The target is the splicing factor PWI from Botryosphaeriaceae, or possibly one domain of it.

Target sequence: MKLLKSTKFPPEFEEKVDTTKVQMDIMKKWIATKIQQILENDDDMVVDFVYNLLDGERYPDPKKLQIALGGFLHEDAPRFVKEFWSLCLSAQSNKDTLGVPRELLEMKKDEMKQDKVRRIHPV

Starting antibody Fv, numbered sequentially along each chain: VH: EVQLVESGGDLVKPGGSLKLSCAASGFTFSSYEMSWVRQTPDKRLEWVATIRQRRGSTYYPDSVKGRFTISRDNAKNTLYLQMSSLKSEDSAMYYCARASRRSSTALEYWGQGTLVTVSA VL: DIVMTQSPSSLTVTAGEKVTMSCTSSQSDDLEEYLPPYLTWYQQKPGQPPKVLIYWGSKRASGVPDRFTGSGSGTDFTLTISSVQAEDLAVYYCQNQWQESNTFGGGTKLELK

Folding the sequences together gives this model.
């Protein structure tokens, strides 16, 4: 309670995310990639911790998520959660993307191109 | 065999400076987050500093922030702690510790420590 | 900042007895449900550096005997030794590794009669 009141959060954390309007499988892939980059660690324990905080939460709380990650991500926790939340809000509000953040559409296209290249040039 | 060997502990006067080193071997040093933890004469443990594997990110408690600097040289497999403006309450055994990759903050391996005494 | 309070400060027991010691976080509000992942137990035998026993609140580190059990949630955590052995003579510390309060408890010293 005291830490939540004393911490300054971005104004977008006041906006609700309904996870039923977001392709959370896409978001989970982004979460895993980003956390592993921050920690420089390919073990999934912190990633699984985040997944467990999100599972069963239709309306997650980004303020509590940021605070919960502080011990692992330190000063990267605010940046990570801000980016995560912005992506979720983007996904939720964009009818054309069917719950995929607009910012991640190019990554999805690049993955499809890489899969085709791997089939042509197996190594 | 994982080994962490601290050195550089000494007797110094208040206001003085000291640089500690920790030589690491038996593992890929650049793949692990590293910390300094100290044990004061009353046997209390205090976290002192943490540094990420390859990024320059460092973290400190308020008690040492601005006075201590953790750094690493991954080419030399060495961790450092630069201490300045030393106070008598900084007297402790200083341990070098390697974080667990599975929990990122649990300190799996500790050196034997190097003793710092700050006395007039 | 979060203060970690361990109790008792010392214990004297006979080999084979069950021992329970506690670690309580001063964090008592909306972070209670997040604390277990940050809780680590260490054992420090005389003349040695600390050794991790339990991480993530309840997971035994590699090589730690089954007689050591970590449990608890929220702000209250327990280390239990089901049948104390002579080599368990040590001071036991808990550590909360949350961002602003990466702090150790004061320790519980275990002595054998």
């Amino acid at each position: 309670m005291k830490l939540l009141k004393s911490t300054k959060f971005p104004p977008e954390f006041e906006e609700k995310v309904d996870t039923t309007k977001v392709q959370m499988d896409i978001m989970k892939k982004w979460i895993a990639t980003k956390i592993q980059q921050i920690l420089e660690n390919d073990d999934d324990m912190v990633v699984d911790f985040v997944y467990n905080l999100l599972d069963g939460e239709r309306y997650p709380d980004p303020k509590k998520l940021q605070i919960a990650l502080g011990g692992f991500l330190h000063e990267d926790a605010p940046r990570f959660v801000k980016e995560f939340w912005s992506l979720c809000l983007s996904a939720q509000s964009n009818k054309d993307t069917l719950g995929v953040p607009r910012e991640l559409l190019e990554m999805k296209k690049d993955e499809m191109k890489q899969d085709k290249v791997r089939r042509i040039h197996p190594v | 065999e994982v080994q962490l060997v601290e050195s550089g502990g000494d007797l110094v006067k208040p206001g003085g400076s000291l640089k500690l080193s920790c030589a690491a071997s038996g593992f890929t040093f650049s793949s692990y987050e590293m910390s300094w933890v100290r044990q004061t004469p009353d046997k209390r443990l205090e976290w002192v500093a943490t540094i990420r594997q390859r990024r320059g990110s460092t973290y400190y408690p308020d008690s040492v922030k601005g006075r201590f600097t953790i750094s690493r040289d991954n080419a030399k497999n060495t961790l450092y702690l630069q201490m300045s403006s030393l106070k008598s309450e900084d007297s402790a055994m200083y341990y070098c510790a390697r974080a667990s990759r599975r929990s990122s903050t649990a300190l799996e391996y500790w050196g034997q420590g190097t003793l710092v005494t700050v006395s007039a | 900042d979060i203060v970690m309070t361990q109790s008792p400060s010392s214990l004297t027991v006979t080999a084979g007895e069950k021992v329970t010691m506690s670690c309580t976080s001063s964090q008592s509000d909306d972070l209670e449900e997040y604390l277990p992942p940050y809780l680590t137990w260490y054992q420090q035998k005389p003349g040695q550096p600390p050794k991790v026993l339990i991480y993530w609140g309840s997971k035994r580190a590699s090589g730690v005997p089954d007689r050591f059990t970590g449990s608890g949630s929220g702000t209250d955590f327990t280390l239990t030794i089901s049948s104390v052995q002579a080599e368990d003579l040590a001071v036991y510390y808990c550590q909360n590794q949350w961002q602003e309060s990466n702090t150790f408890g004061g320790g519980t010293k275990l002595e054998l009669k």

All structures and binding effects described here are computed predictions that only experiments could confirm.

## Mutant 1: light 30

The replacement is D to T at light position 30, where aspartate hydrogen-bonds to the backbone of target M1 and rests against L4. By the model, the mutant is less likely to bind than the starting design, which remains the reference. No reliable complex is obtained, but threonine may be unable to keep the hydrogen bond.

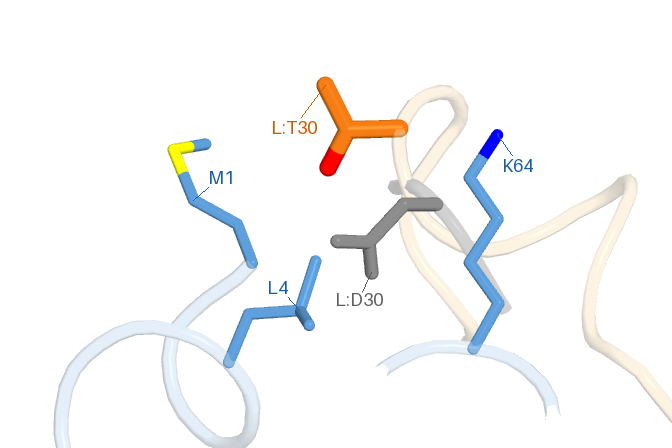
D to T at light 30 near target M1, L4 and K64, with the old side chain gray, the new one orange and target residues blue. Only one of the repeated predictions is pictured each time, with dashes for its possible hydrogen bonds; some don't hold up in repeat predictions, and the text doesn't count them.

## Mutant 2: light 29 and 98

D to V at light position 29 accompanies W to M at light position 98. The original residues only graze target K2 and G71, respectively. The pair is predicted to be damaging. The binding mode is uncertain, and such marginal contacts do not explain the result.

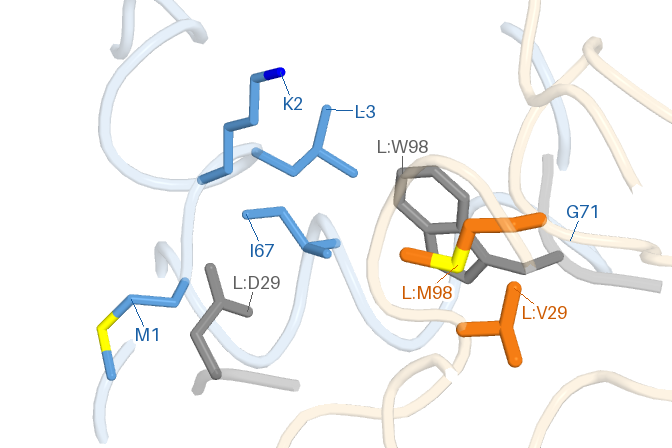
W to M at light 98 and D to V at light 29, with target M1, K2, L3, I67 and G71.

## Mutant 3: light 30 and 34

D to Y at light position 30 alters the contact with target M1 and L4, while Y to S at light position 34 removes a ring lying against target L53 and K64. Binding becomes less likely, by the model. The antibody cannot be placed reliably; losing either the aspartate's hydrogen bond or the ring's packing could be responsible.

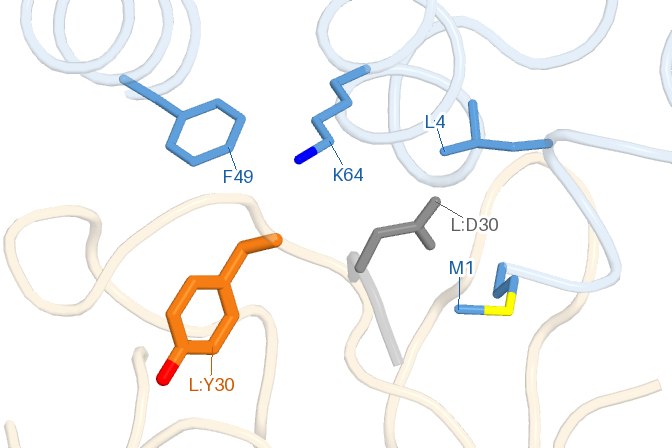
D to Y at light 30, overlaid on the reference pose, with target M1, L4, F49 and K64.

## Mutant 4: heavy 52 and light 31

This mutant combines R to Y at heavy position 52 with L to W at light position 31. The arginine hydrogen-bonds to the backbone of target F72, and the leucine contacts target I67. A damaging effect is predicted, with no dependable structure. Tyrosine may miss the backbone bond, or tryptophan may fit poorly.

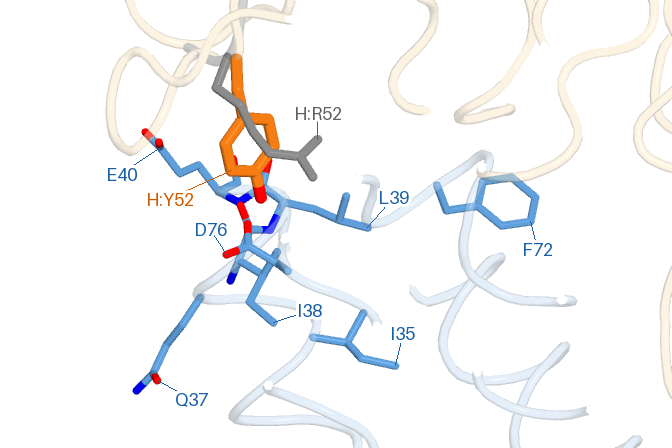
R to Y at heavy 52, overlaid on the reference pose, near target I38, L39, E40, F72 and D76.

## Mutant 5: heavy 59 and light 29

Y to L at heavy position 59 is paired with D to E at light position 29. The tyrosine lies against target H74 and E75, whereas the aspartate brushes target K2. The model rates this mutant less likely to bind. Its contacts are unresolved, and loss of the ring is a plausible but unisolated cause.

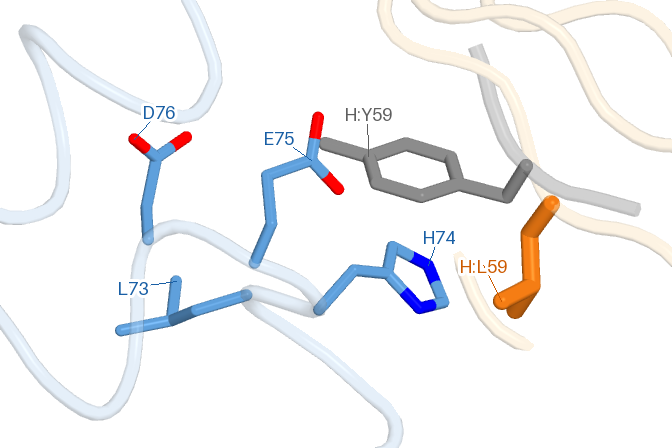
Y to L at heavy 59, with target L73, H74, E75 and D76.

## Mutant 6: heavy 52 and light 31

R to G at heavy position 52 and L to F at light position 31 change the partners of the target F72 backbone and I67. Together they are predicted to be damaging. No trustworthy pose emerges, although glycine cannot supply the arginine's side-chain hydrogen bond, which may contribute.

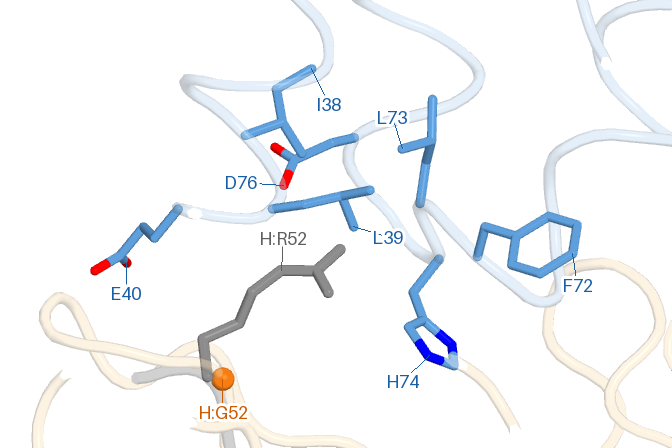
R to G at heavy 52, overlaid on the reference pose, near target I38, L39, E40, F72 and H74.

## Mutant 7: light 97 and 98

In CDR-L3, the replacements are Q to H at light position 97 and W to F at light position 98. Both original residues scarcely reach target G71. The mutant is far more likely to bind, by the model, and becomes the reference.

Light H97 settles against target G71, and light F98 skims I67, G70 and G71. Elsewhere, heavy W47 meets target H74, heavy R102 forms a backbone-to-backbone hydrogen bond with target M45, and the heavy S104 backbone bonds to target D44. The pair may let both chains seat better, though neither replacement can be credited alone.

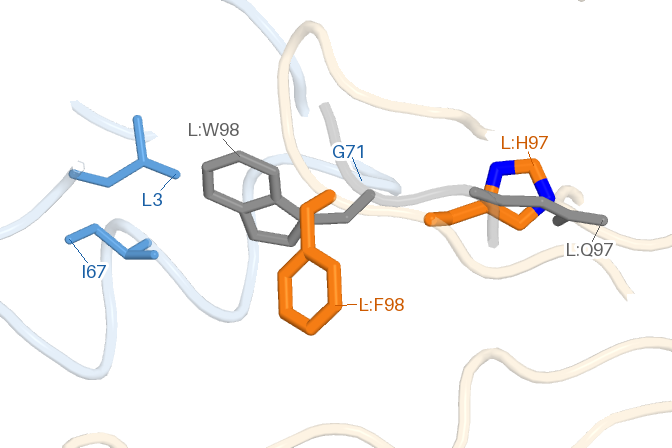
W to F at light 98 and Q to H at light 97, with target L3, I67 and G71.

## Mutant 8: light 98

F to Y at light position 98 adds a hydroxyl to the ring bordering target I67, G70 and G71. This is predicted to be severely damaging. Tyrosine presses against target I67 and A68, while heavy R102 loses its packing and salt bridge with target D43 and its backbone bond to M45. Accommodating the hydroxyl may shift the antibody at the expense of CDR-H3.

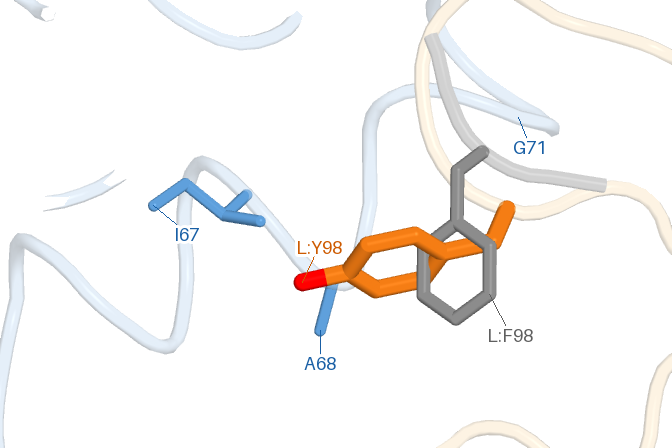
F to Y at light 98, with target I67, A68 and G71.

## Mutant 9: heavy 59

Y to A at heavy position 59 truncates a residue that, in the reference, contacts target H74 and hydrogen-bonds to D76. By the model, binding is less likely. Alanine keeps only the H74 contact. Heavy R52 and S104 gain interactions, but heavy R101 loses a bond to target N41, and heavy R102 its salt bridge to target D43. The tyrosine may therefore help position the heavy-chain loops.

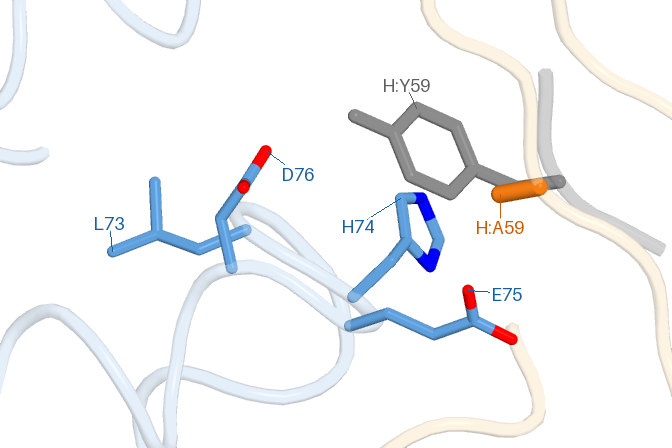
Y to A at heavy 59, with target L73, H74, E75 and D76.

## Mutant 10: heavy 104 and light 36

S to P at heavy position 104 comes with P to K at light position 36. The serine hydrogen-bonds to target D44, and the light-chain proline sits against target F49 and A68. The combination is predicted to be advantageous, and both replacements enter the reference.

Heavy P104 nestles against target L39, V46 and F72, whereas light K36 finds no stable target partner. Light L31, light Y34 and heavy R101 gain packing, while heavy W47 and R52 lose contacts. Covering the hydrophobic patch may help, as may freeing CDR-L1 from a proline's constraint.

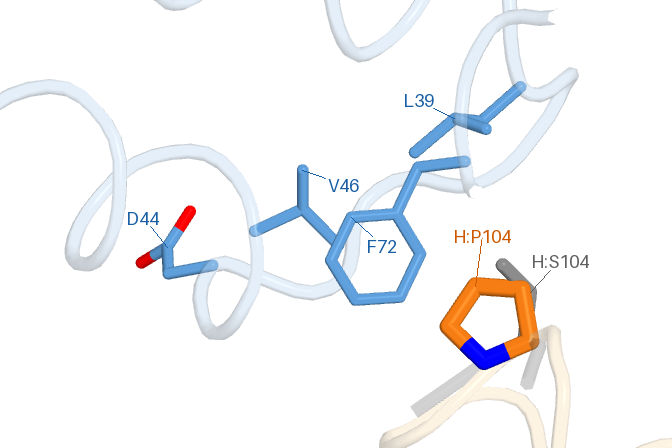
S to P at heavy 104, with target L39, D44, V46 and F72.

## Mutant 11: heavy 104

P to Q at heavy position 104 exchanges the residue covering target L39, V46 and F72. The model finds this mutant more likely to bind, making it the reference. Glutamine retains contact with L39 and F72 and hydrogen-bonds to target N41, while light Y55 gains contact with target M45. Its methylenes probably suit the nonpolar patch while its amide reaches the polar rim.

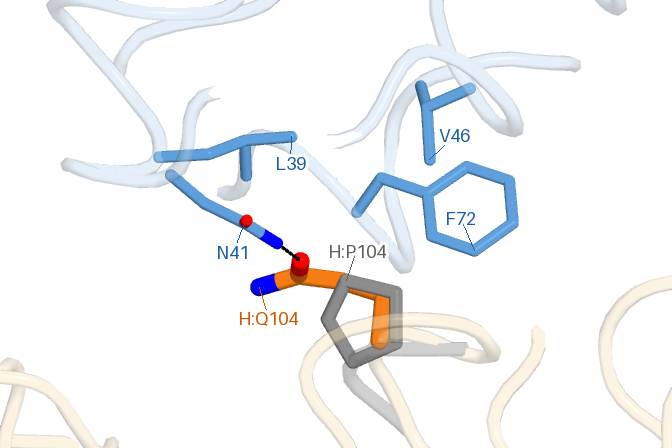
P to Q at heavy 104, with target L39, N41, V46 and F72.

## Mutant 12: heavy 104

Q to T at heavy position 104 shortens the side chain spanning target L39, F72 and N41. The replacement is predicted to be damaging. Threonine only grazes N41 and F72, and light Y38 loses its bond to the target F72 backbone. Polarity without sufficient reach appears inadequate here.

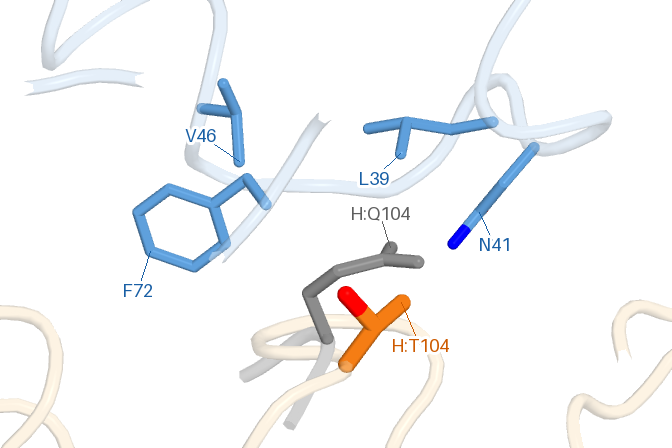
Q to T at heavy 104, with target L39, N41, V46 and F72.

## Mutant 13: heavy 54 and 59

R to W at heavy position 54 joins Y to K at heavy position 59. The arginine's backbone hydrogen-bonds to target E40; the tyrosine contacts target H74 and E75, hydrogen-bonding to the latter. Binding is far less likely, by the model.

Tryptophan merely brushes target I38, E40 and D76, and lysine makes no lasting contact. Heavy R52 trades the target F72 backbone for H74 and E75, and heavy Q53 loses its bonds to the target L39 and E40 backbone. Disruption of this CDR-H2 network, by either replacement or both, is the likely cause.

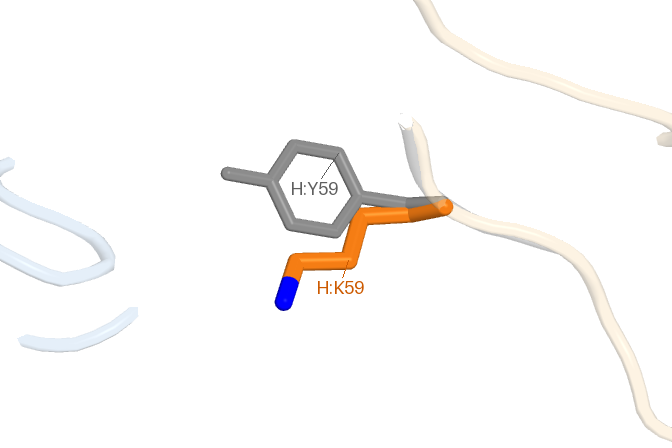
Y to K at heavy 59, with the reference antibody overlaid on the new pose and no target residue near enough to draw.

## Mutant 14: heavy 102 and light 38

The replacements are R to Y at heavy position 102 and Y to F at light position 38. The arginine forms a salt bridge with target D43 and touches M45. Light Y38 lies against target G71 and F72 and hydrogen-bonds to the backbone of A68, G71 and F72. A strongly damaging effect is predicted. No reliable geometry is available, but removal of the charge, the hydroxyl or both could account for it.

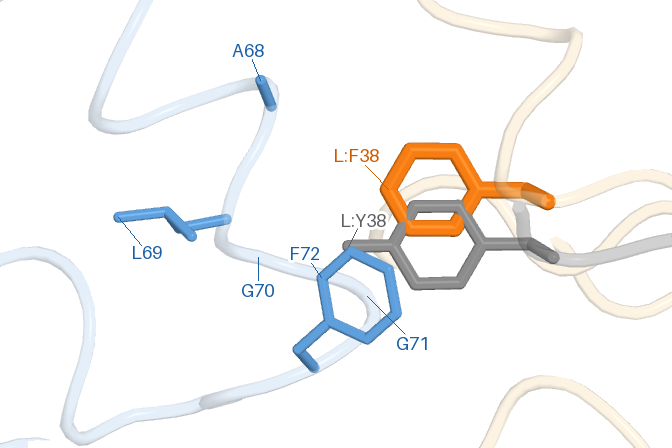
Y to F at light 38, with target A68, L69, G70, G71 and F72.

## Mutant 15: heavy 105 and light 98

T to N at heavy position 105 and F to M at light position 98 alter residues touching target F72 and I67, respectively. The model makes this mutant much less likely to bind. Both contacts persist, but heavy Q104 exchanges packing on target F72 for a bond to the L39 backbone. Hydrogen bonds from heavy Y59 to target E75 and light Y38 to target F72 disappear. The altered shapes may displace other interface residues.

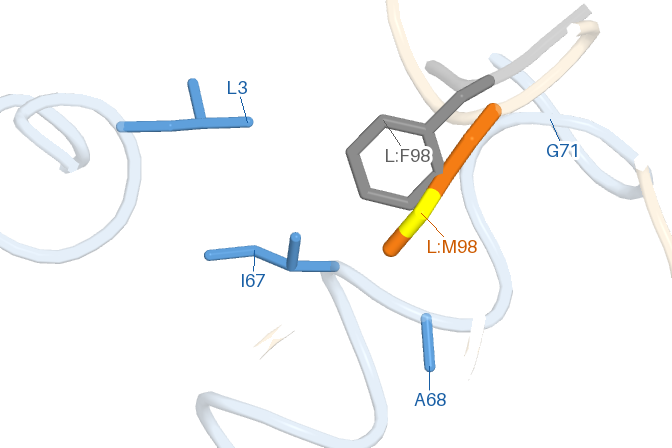
F to M at light 98, with target L3, I67, A68 and G71.

## Mutant 16: heavy 102

R to F at heavy position 102 puts a neutral ring in place of the residue that pairs with target D43 and contacts M45. This is predicted to be highly damaging. Phenylalanine touches both residues but cannot form the salt bridge. New interactions of heavy R54 and R101 with target E40 do not compensate, suggesting that the charge at heavy 102 matters.

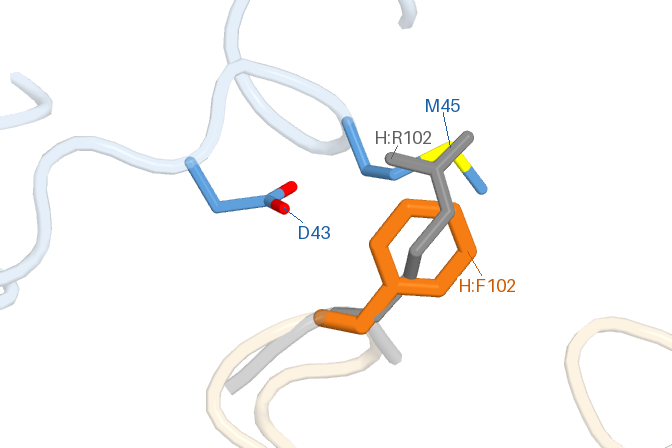
R to F at heavy 102, with target D43 and M45.

## Final design and target preferences

Mutant 11 is the best design and, by the model, far more likely to bind than the start. It carries S to Q at heavy position 104, with P to K at position 36, Q to H at 97 and W to F at 98 in the light chain.

Final sequence: VH: EVQLVESGGDLVKPGGSLKLSCAASGFTFSSYEMSWVRQTPDKRLEWVATIRQRRGSTYYPDSVKGRFTISRDNAKNTLYLQMSSLKSEDSAMYYCARASRRSQTALEYWGQGTLVTVSA VL: DIVMTQSPSSLTVTAGEKVTMSCTSSQSDDLEEYLKPYLTWYQQKPGQPPKVLIYWGSKRASGVPDRFTGSGSGTDFTLTISSVQAEDLAVYYCQNHFQESNTFGGGTKLELK

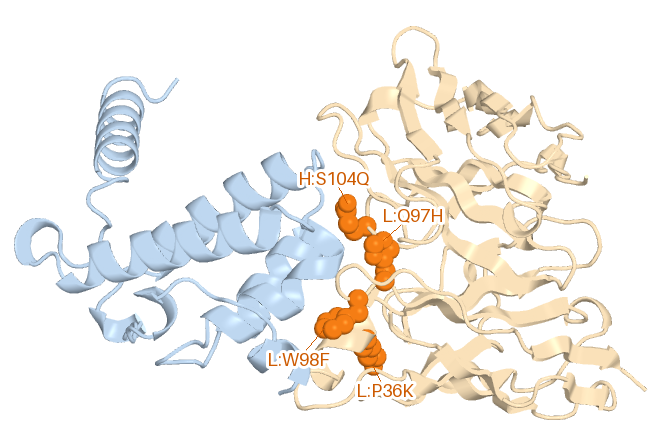
The final complex, with the target pale blue, the antibody pale orange and side chains differing from the start as orange spheres.

The predictions favor nonpolar coverage of the target's helical surface. Light W56 and P37 meet target F49 and F72, light L31 and F98 meet target I67, and light Y34 covers target L53, K64 and A68. Light Y38 adds a hydroxyl that bonds to the target backbone. At heavy 104, the preferred residue is glutamine, long enough to pack against target L39 and F72 while bonding to N41.

Along the acidic edge, the favored design pairs heavy R101, R102 and R55 with target D42, D43 and D76, respectively. Heavy R52 and Q53 hydrogen-bond to the target backbone, and heavy Y59 offers a ring and hydroxyl to target H74 and E75.

Single replacements argue against a neutral ring at heavy 102, alanine at heavy 59, tyrosine at light 98, and threonine at heavy 104 or light 30. Caution about changing heavy 52, 54 and 105 or light 29, 31, 34 and 38 rests only on paired replacements. Overall, the predictions favor side chains that fit locally while preserving the salt bridges and backbone hydrogen bonds of the other loops.